Replacements in a minibinder against a Eubacteriales collagenase

Target, collagenase from Eubacteriales (possibly a single domain): MLRGKIKQVFAFESIHEAEKYKSDIENISIKIEEYLKVLEKEYNLIDYPKAIVWTNNELATTVFSNVPIPAFTNERFICISPEIFTWKTIYRDIHKDVPNEKVVNYHNNITTSLILQLLGHEFTHHLDLFLDDFNEDDMENGIWFEEGMCEYLSRKYLLSYDEFEYISQVEWDYIMYYKNIFKDNSIEDFGTESYSNEMRKIMYDYYISFHTVKKIVEVVGEGNPKTVFKLYKNWDEEGRKSTLSEYFNIDIFK

Starting binder: MKRQIYLVEPDGEPIDVQITKPEDESEDDFRAKVRRVFLLLIDFDNVTITQDEDGEVIIEVDDDE

Computed backbone of the complex, before any changes:
Amino acid sequence: MLRGKIKQVFAFESIHEAEKYKSDIENISIKIEEYLKVLEKEYNLIDYPKAIVWTNNELATTVFSNVPIPAFTNERFICISPEIFTWKTIYRDIHKDVPNEKVVNYHNNITTSLILQLLGHEFTHHLDLFLDDFNEDDMENGIWFEEGMCEYLSRKYLLSYDEFEYISQVEWDYIMYYKNIFKDNSIEDFGTESYSNEMRKIMYDYYISFHTVKKIVEVVGEGNPKTVFKLYKNWDEEGRKSTLSEYFNIDIFK
Amino acid sequence: MKRQIYLVEPDGEPIDVQITKPEDESEDDFRAKVRRVFLLLIDFDNVTITQDEDGEVIIEVDDDE
Repeated sequence: MLRGKIKQVFAFESIHEAEKYKSDIENISIKIEEYLKVLEKEYNLIDYPKAIVWTNNELATTVFSNVPIPAFTNERFICISPEIFTWKTIYRDIHKDVPNEKVVNYHNNITTSLILQLLGHEFTHHLDLFLDDFNEDDMENGIWFEEGMCEYLSRKYLLSYDEFEYISQVEWDYIMYYKNIFKDNSIEDFGTESYSNEMRKIMYDYYISFHTVKKIVEVVGEGNPKTVFKLYKNWDEEGRKSTLSEYFNIDIFK
Repeated sequence: MKRQIYLVEPDGEPIDVQITKPEDESEDDFRAKVRRVFLLLIDFDNVTITQDEDGEVIIEVDDDE
């Protein structure tokens, strides 16, 4: 039981399949324990999901959710696939059309480090510092902010500095290729309806969100994500008089 | 022949629950049953497992909730 509170459940069609990933999940769990300590100490993690269900792609997307990607969270549980082949297939298909070998090769060579980062991302949604509930109807702005901060914090604490900077460069090259292809007017347009788009556009929105948060932390937060959360809280307490993107006034393309 | 799904807790025995799909049950109904059993496992600590003499796992829920 992770943190003595969180059940881990393996959901597979055979015992052999469940045993296949046990070692990888144990190694990921050790690293996630250290990340959760950081979230508790520095970022006010108080409320946990009840469980993580580790499962295959079919069960993740048919039994545990209706979303087409085998990683997600709601307030009760996190669902994630430990299947590296599934993740390699997903990421290869998203990135194969970018005419940049660095982008393509990075995503052809992903490892269980991606699964660790995804799990860290999903756990980060559970921070009390995010002011909107898991209910979509309560979100007015800031889906890019929460998604971007979840990715930023996960990578900051789970990757080395060199790996963090390298994936940032890879995603920037993806952004630069697609920025004139997709018809995006504002980061504020990233919302629940965005998940009806093709996967390349969804990932573009995620990459934009991460890079916007990264620049906010570097420039506005002076390298400290806690400063950014304080400003986010001030924005909310002042009555959300502007969009969050207008409040931070950061443009990643300048 | 029969589709089976195992719900296993890493900290316990390797097999907590086995759910076998009857041949006349639709895939959608089976998936809903698997989800329901999963939610019982995470919401209640009173879920116990047993194994019969053939190694099949039987889930027991102490209370109706």

All structures and outcomes here were computed, so "better" and "poorer" describe predicted interfaces rather than measured affinities.

1. Changing the binder's P to N at position 14, F to E at 38 and I to W at 42 gave a far poorer predicted binder than the starting template. It could not be placed reliably on the target. In the template's helix, F38 had rested against target V9, V53, F64 and F77, and I42 against target A51 and F77, while P14 had no steady contact. An acid and a bulky ring may have suited that hydrophobic patch badly.

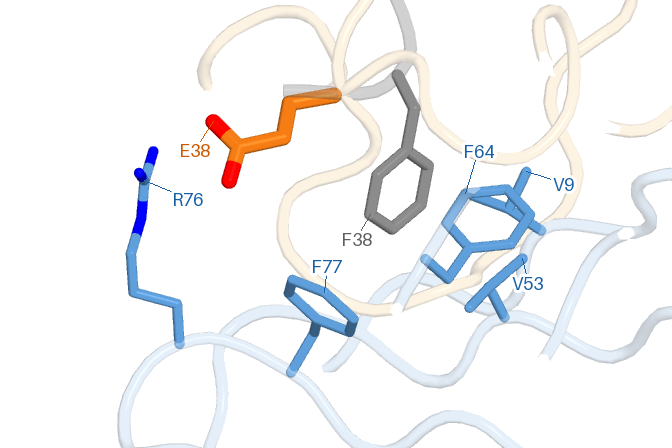
F to E at position 38, overlaid on the template's pose near target V9, V53, F64, R76 and F77, with the old side chain gray, the new one orange and target residues blue. Dashes in these pictures mark polar contacts in a single prediction; the text counts only contacts that most of the models share.

2. R to F at position 31, L to D at 39 and L to I at 41 made a better predicted binder, which became the template. Binder position 31 gave up a salt bridge to target E58 but added L59 to its contacts with T62 and V63. Further along the helix, D39 traded packing against target F77 for a salt bridge to R76, and I41 kept the backbone hydrogen bond to target K7. Either the wider nonpolar contact or the new charge pair could have helped.

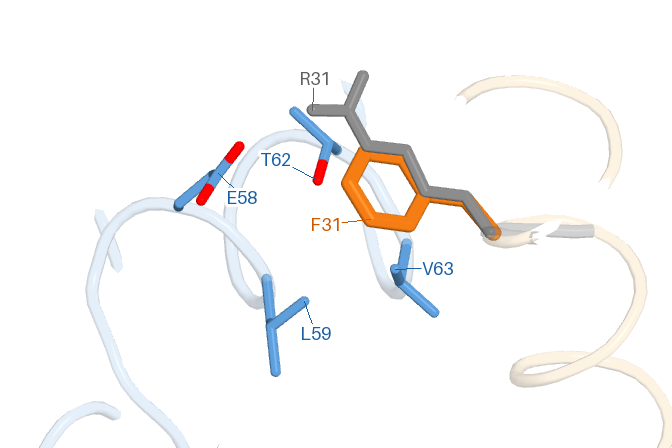
R to F at position 31, beside target E58, L59, T62 and V63.

3. With R to M at position 3, Q to R at 4 and F to N at 38, the mutant was a much poorer predicted binder. No dependable pose emerged. Binder Q4 had only grazed the target, so likelier causes were losing R3's salt bridges to target E13 and E58, or putting a small amide where the F38 ring had been.

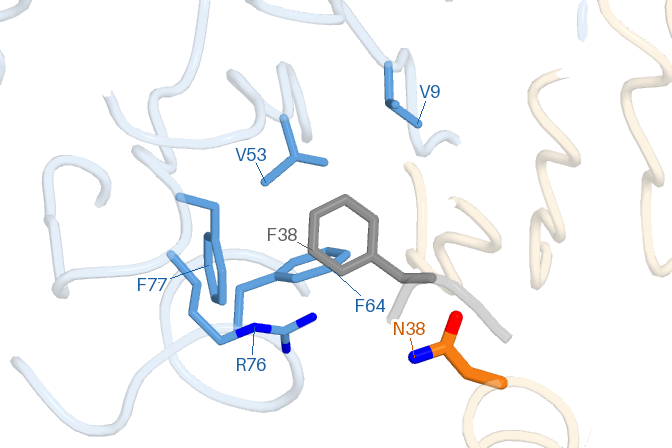
F to N at position 38, overlaid on the template's pose near target V9, V53, F64 and F77.

4. R to E at position 3, I to V at 5 and F to P at 38 also produced a far poorer predicted binder. Its placement was uncertain. Target E13 and E58 might have repelled the binder's E3, valine offered less reach toward target L59, and proline probably disturbed the helix as well as removing the ring.

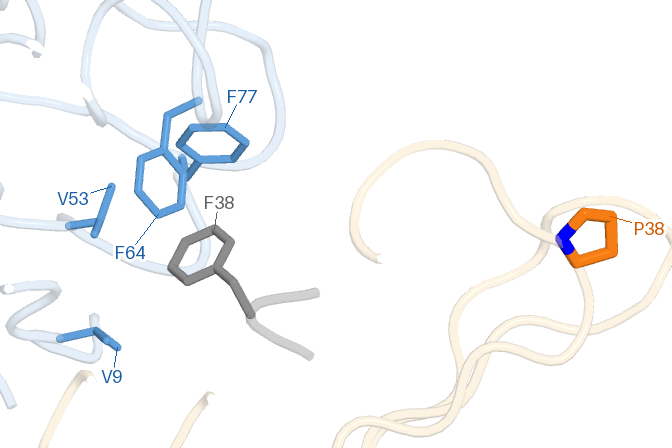
F to P at position 38, overlaid on the template's pose near target V9, V53, F64 and F77.

5. The mutant carrying D to P at position 16, R to M at 35 and I to Q at 42 was a far poorer predicted binder, without a trustworthy pose. Binder R35 had hydrogen-bonded to the backbone of target V63, and I42 had lain against target K50, A51 and F77. Both replacements changed the polarity at those contacts, while proline may have disrupted the binder's second strand.

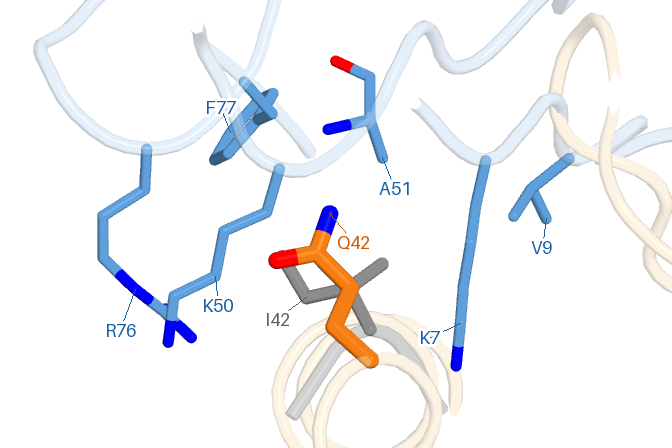
I to Q at position 42, overlaid on the template's pose near target K50, A51 and F77.

6. V to I at position 8, F to K at 31 and I to L at 41 left predicted binding about the same, and the template stayed. Binder K31 lost target L59 but still met T62 and V63, adding a salt bridge to E58 and a hydrogen bond to T62. These polar contacts may have offset the missing ring. Binder positions 8 and 41 kept their backbone hydrogen bonds.

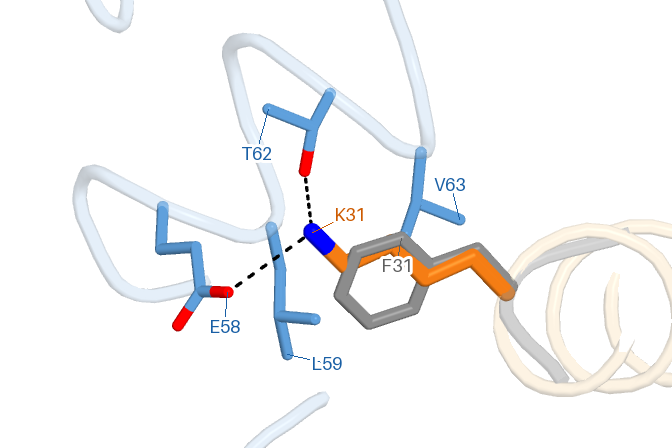
F to K at position 31, beside target E58, L59, T62 and V63.

7. Combining P to R at position 10, F to W at 38 and I to F at 42 gave a much poorer predicted binder. The binder's loop residue R10 gained hydrogen bonds to target Q8 and S29, and both enlarged helix residues kept their partners. However, binder I41 and F44 lost their backbone bonds to target K7, suggesting that the added bulk displaced the end of the helix.

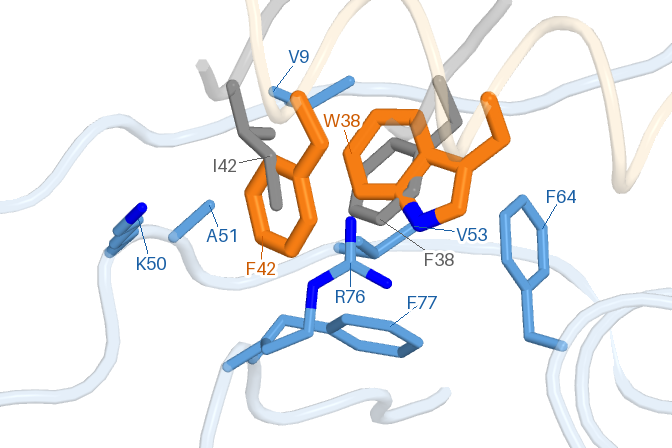
I to F at position 42 and F to W at 38, among target V9, K50, A51, V53, F64, R76 and F77.

8. I to M at position 5, Y to F at 6 and I to N at 41 yielded a far poorer predicted binder. In the binder's first strand, M5 reached target A11 as well as L59, while binder L7 lost the former and F31 the latter. Binder F6 and N41 kept their predecessors' contacts. These modest shifts did not explain so large a drop.

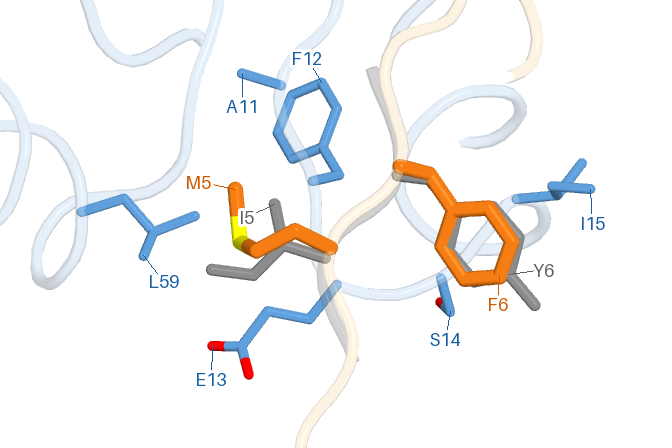
Y to F at position 6 and I to M at 5, near target A11, F12, E13, S14, I15 and L59.

9. After F to H at position 31, I to K at 41 and I to Y at 42, the design was a far poorer predicted binder. Binder H31 held only target V63, and Y42 left target K50, A51 and F77 for K7 and V9. Binder positions 41 and 44 both lost their backbone bonds to target K7, again suggesting a poor fit for a ring at 42.

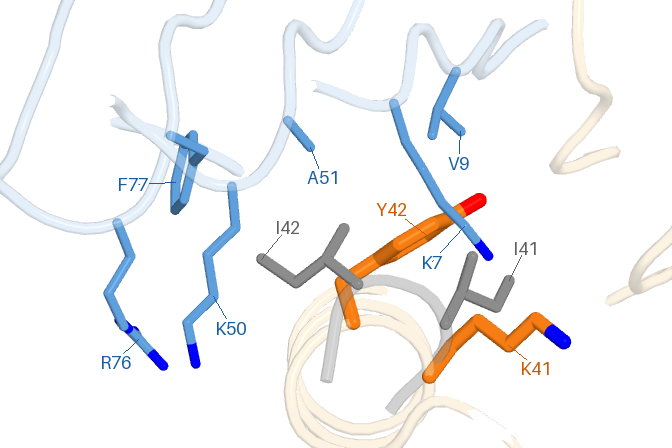
I to Y at position 42 and I to K at 41, near target K7, V9, K50, A51 and F77.

10. P to M at position 10, F to K at 38 and I to Y at 41 gave a comparable predicted binder, which was not adopted. Binder K38 lost target V9 and V53 and sat near the positive R76. However, binder Y41 picked up target V9, and M10 added a backbone bond to target Q8 and contact with I25. Those gains may have compensated.

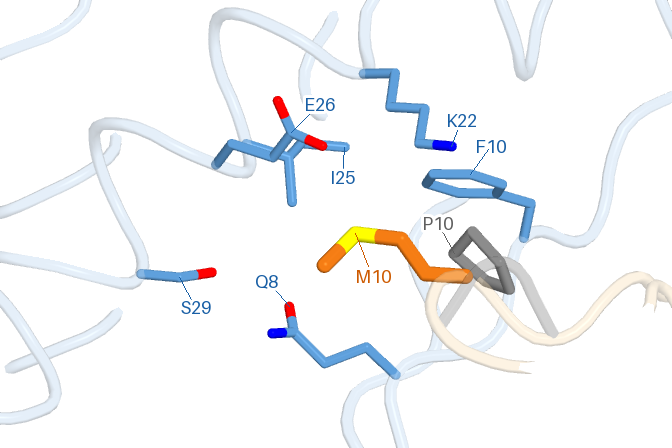
P to M at position 10, near target Q8, F10 and I25.

11. F to K at position 31, F to K at 38 and D to E at 45 resulted in a much poorer predicted binder. The pose shifted, binder K31 retained only target V63, and loop position 45 lost its salt bridge to target K7. Binder K38 again lost target V9 and approached R76, this time without the possible help of M10 and Y41 in the binder.

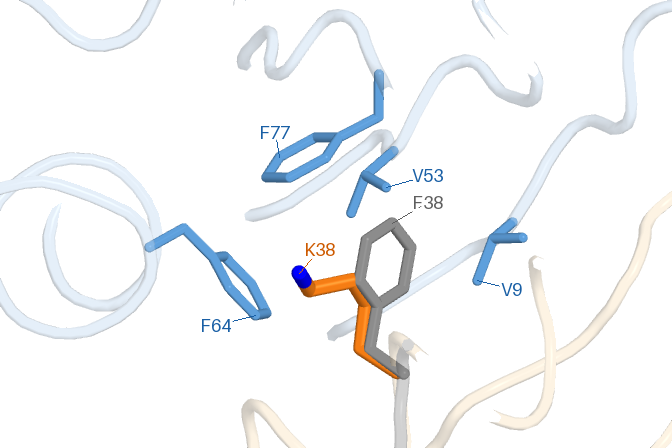
F to K at position 38, beside target V9, V53, F64 and F77.

12. The mutant with I to L at position 5, D to H at 16 and F to K at 31 was a poorer predicted binder. Binder H16 settled against target I15, but L5 only skimmed target L59, V8 lost its backbone pairing with target F10, and F38 lost target V53. Since K31 made the same contacts as in mutant 6, the strand replacements seemed the likelier cause.

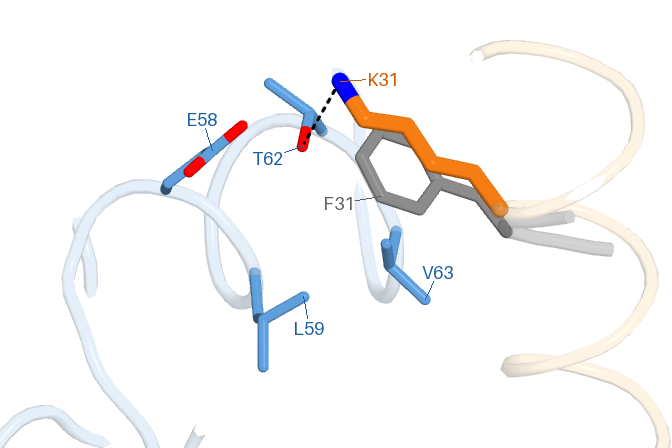
F to K at position 31, with target E58, L59, T62 and V63.

13. V to I at position 8, F to Y at 44 and G to Y at 55 produced a better predicted binder, and all three entered the template. Binder I8 and Y44 preserved the backbone bonds to target F10 and K7, respectively, while Y55, in the fourth strand, made no steady contact. Binder R35 no longer sat close to target R76, possibly easing repulsion, but the contacts otherwise left the gain unexplained.

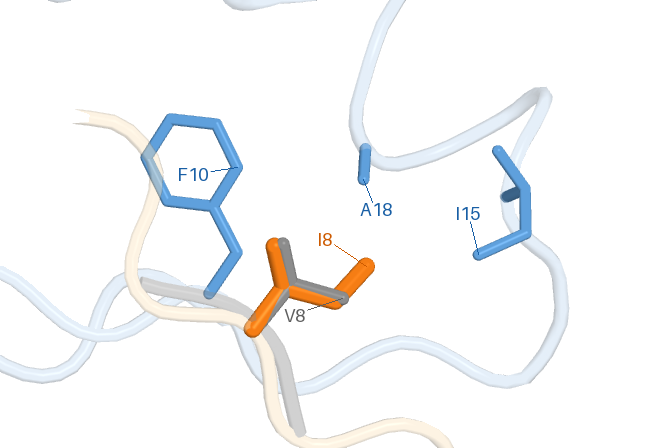
V to I at position 8, near target F10, I15 and A18.

14. With I to V at position 5, D to E at 43 and D to E at 63, predicted binding was essentially unchanged, so the template was retained. Binder V5 still reached target L59, and the longer E43 kept the salt bridges to target K50 and R76 while adding some packing. The binder's E63 had no steady partner. Each replacement preserved the original chemistry, which probably explained the tolerance.

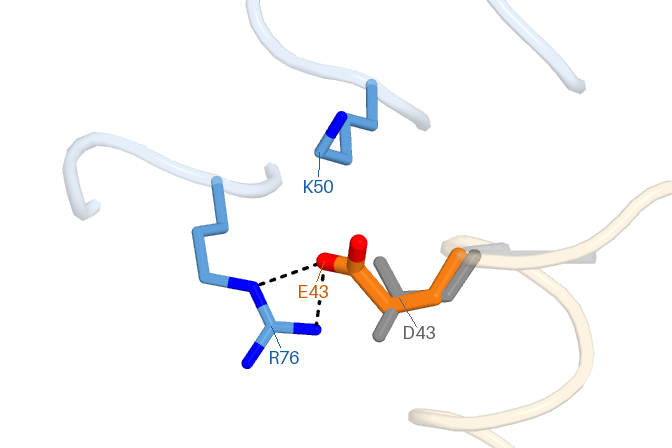
D to E at position 43, beside target K50 and R76.

15. R to Y at position 3, E to Y at 9 and I to Y at 42 made a far poorer predicted binder, with no reliable placement. Binder E9 had made only glancing contact. Suspicion therefore fell more on removing the charge facing target E13 and E58, and on crowding target K50 and A51 with a ring.

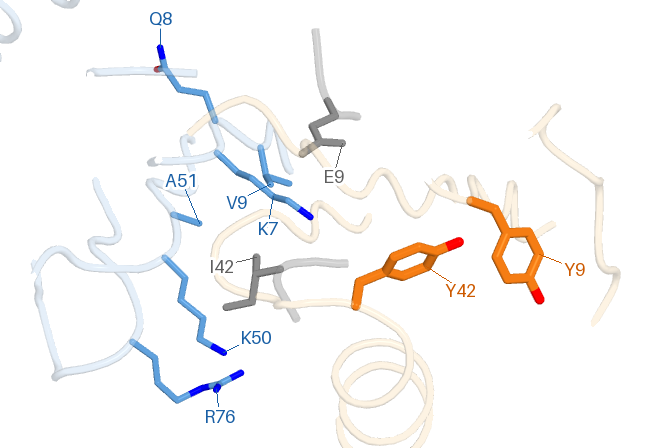
I to Y at position 42 and E to Y at 9, overlaid on the template's pose near target K7, Q8, V9, K50, A51 and R76.

16. R to N at position 3, Q to R at 4 and I to W at 42 gave a much poorer predicted binder. Its pose was unresolved. Neutral asparagine could not replace binder R3's salt bridges, and tryptophan was perhaps too large beside target K50 and A51, though neither effect was isolated.

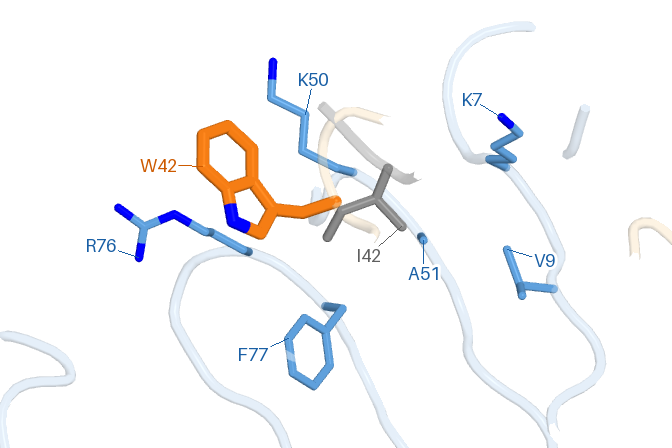
I to W at position 42, near target K7, V9, K50, A51, R76 and F77.

The best design was mutant 13, a far better predicted binder than the start, with a confidently modelled interface. It carried F31, D39 and I41 from mutant 2, plus I8, Y44 and Y55.

Final binder: MKRQIYLIEPDGEPIDVQITKPEDESEDDFFAKVRRVFDLIIDYDNVTITQDEDYEVIIEVDDDE

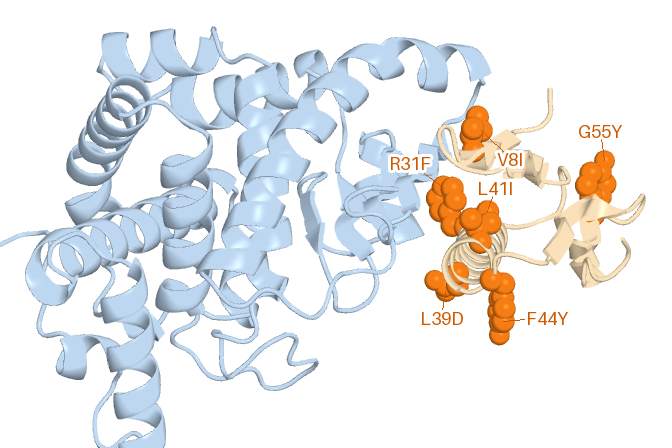
The final complex, with the target pale blue, the binder pale orange and side chains that differ from the start as orange spheres.

Overall, the predictions favored a binder strand paired with the target's backbone, alongside a helix covering its hydrophobic patch. In the strand, binder Y6 and I8 paired with target F12 and F10, and either I or V at position 5 reached target L59. In the helix, the favored side chains were F38 against target V9, V53, F64 and F77, a compact, nonpolar I42 against target K50 and A51, and F31 against target L59, T62 and V63. Lysine was tolerated at 31 or 38 only in particular combinations.

Around that core, the predictions favored complementary charges: binder R3 for target E13 and E58, D39 for target R76, either acid at 43 for target K50 and R76, and D45 for target K7. They also favored keeping the backbone bonds from binder positions 41 and 44 to target K7. They disfavored mutants that removed R3, put an aromatic or glutamine at 42, or put E, N, P or W at 38. Because replacements always came in groups, each single-position preference remained an inference.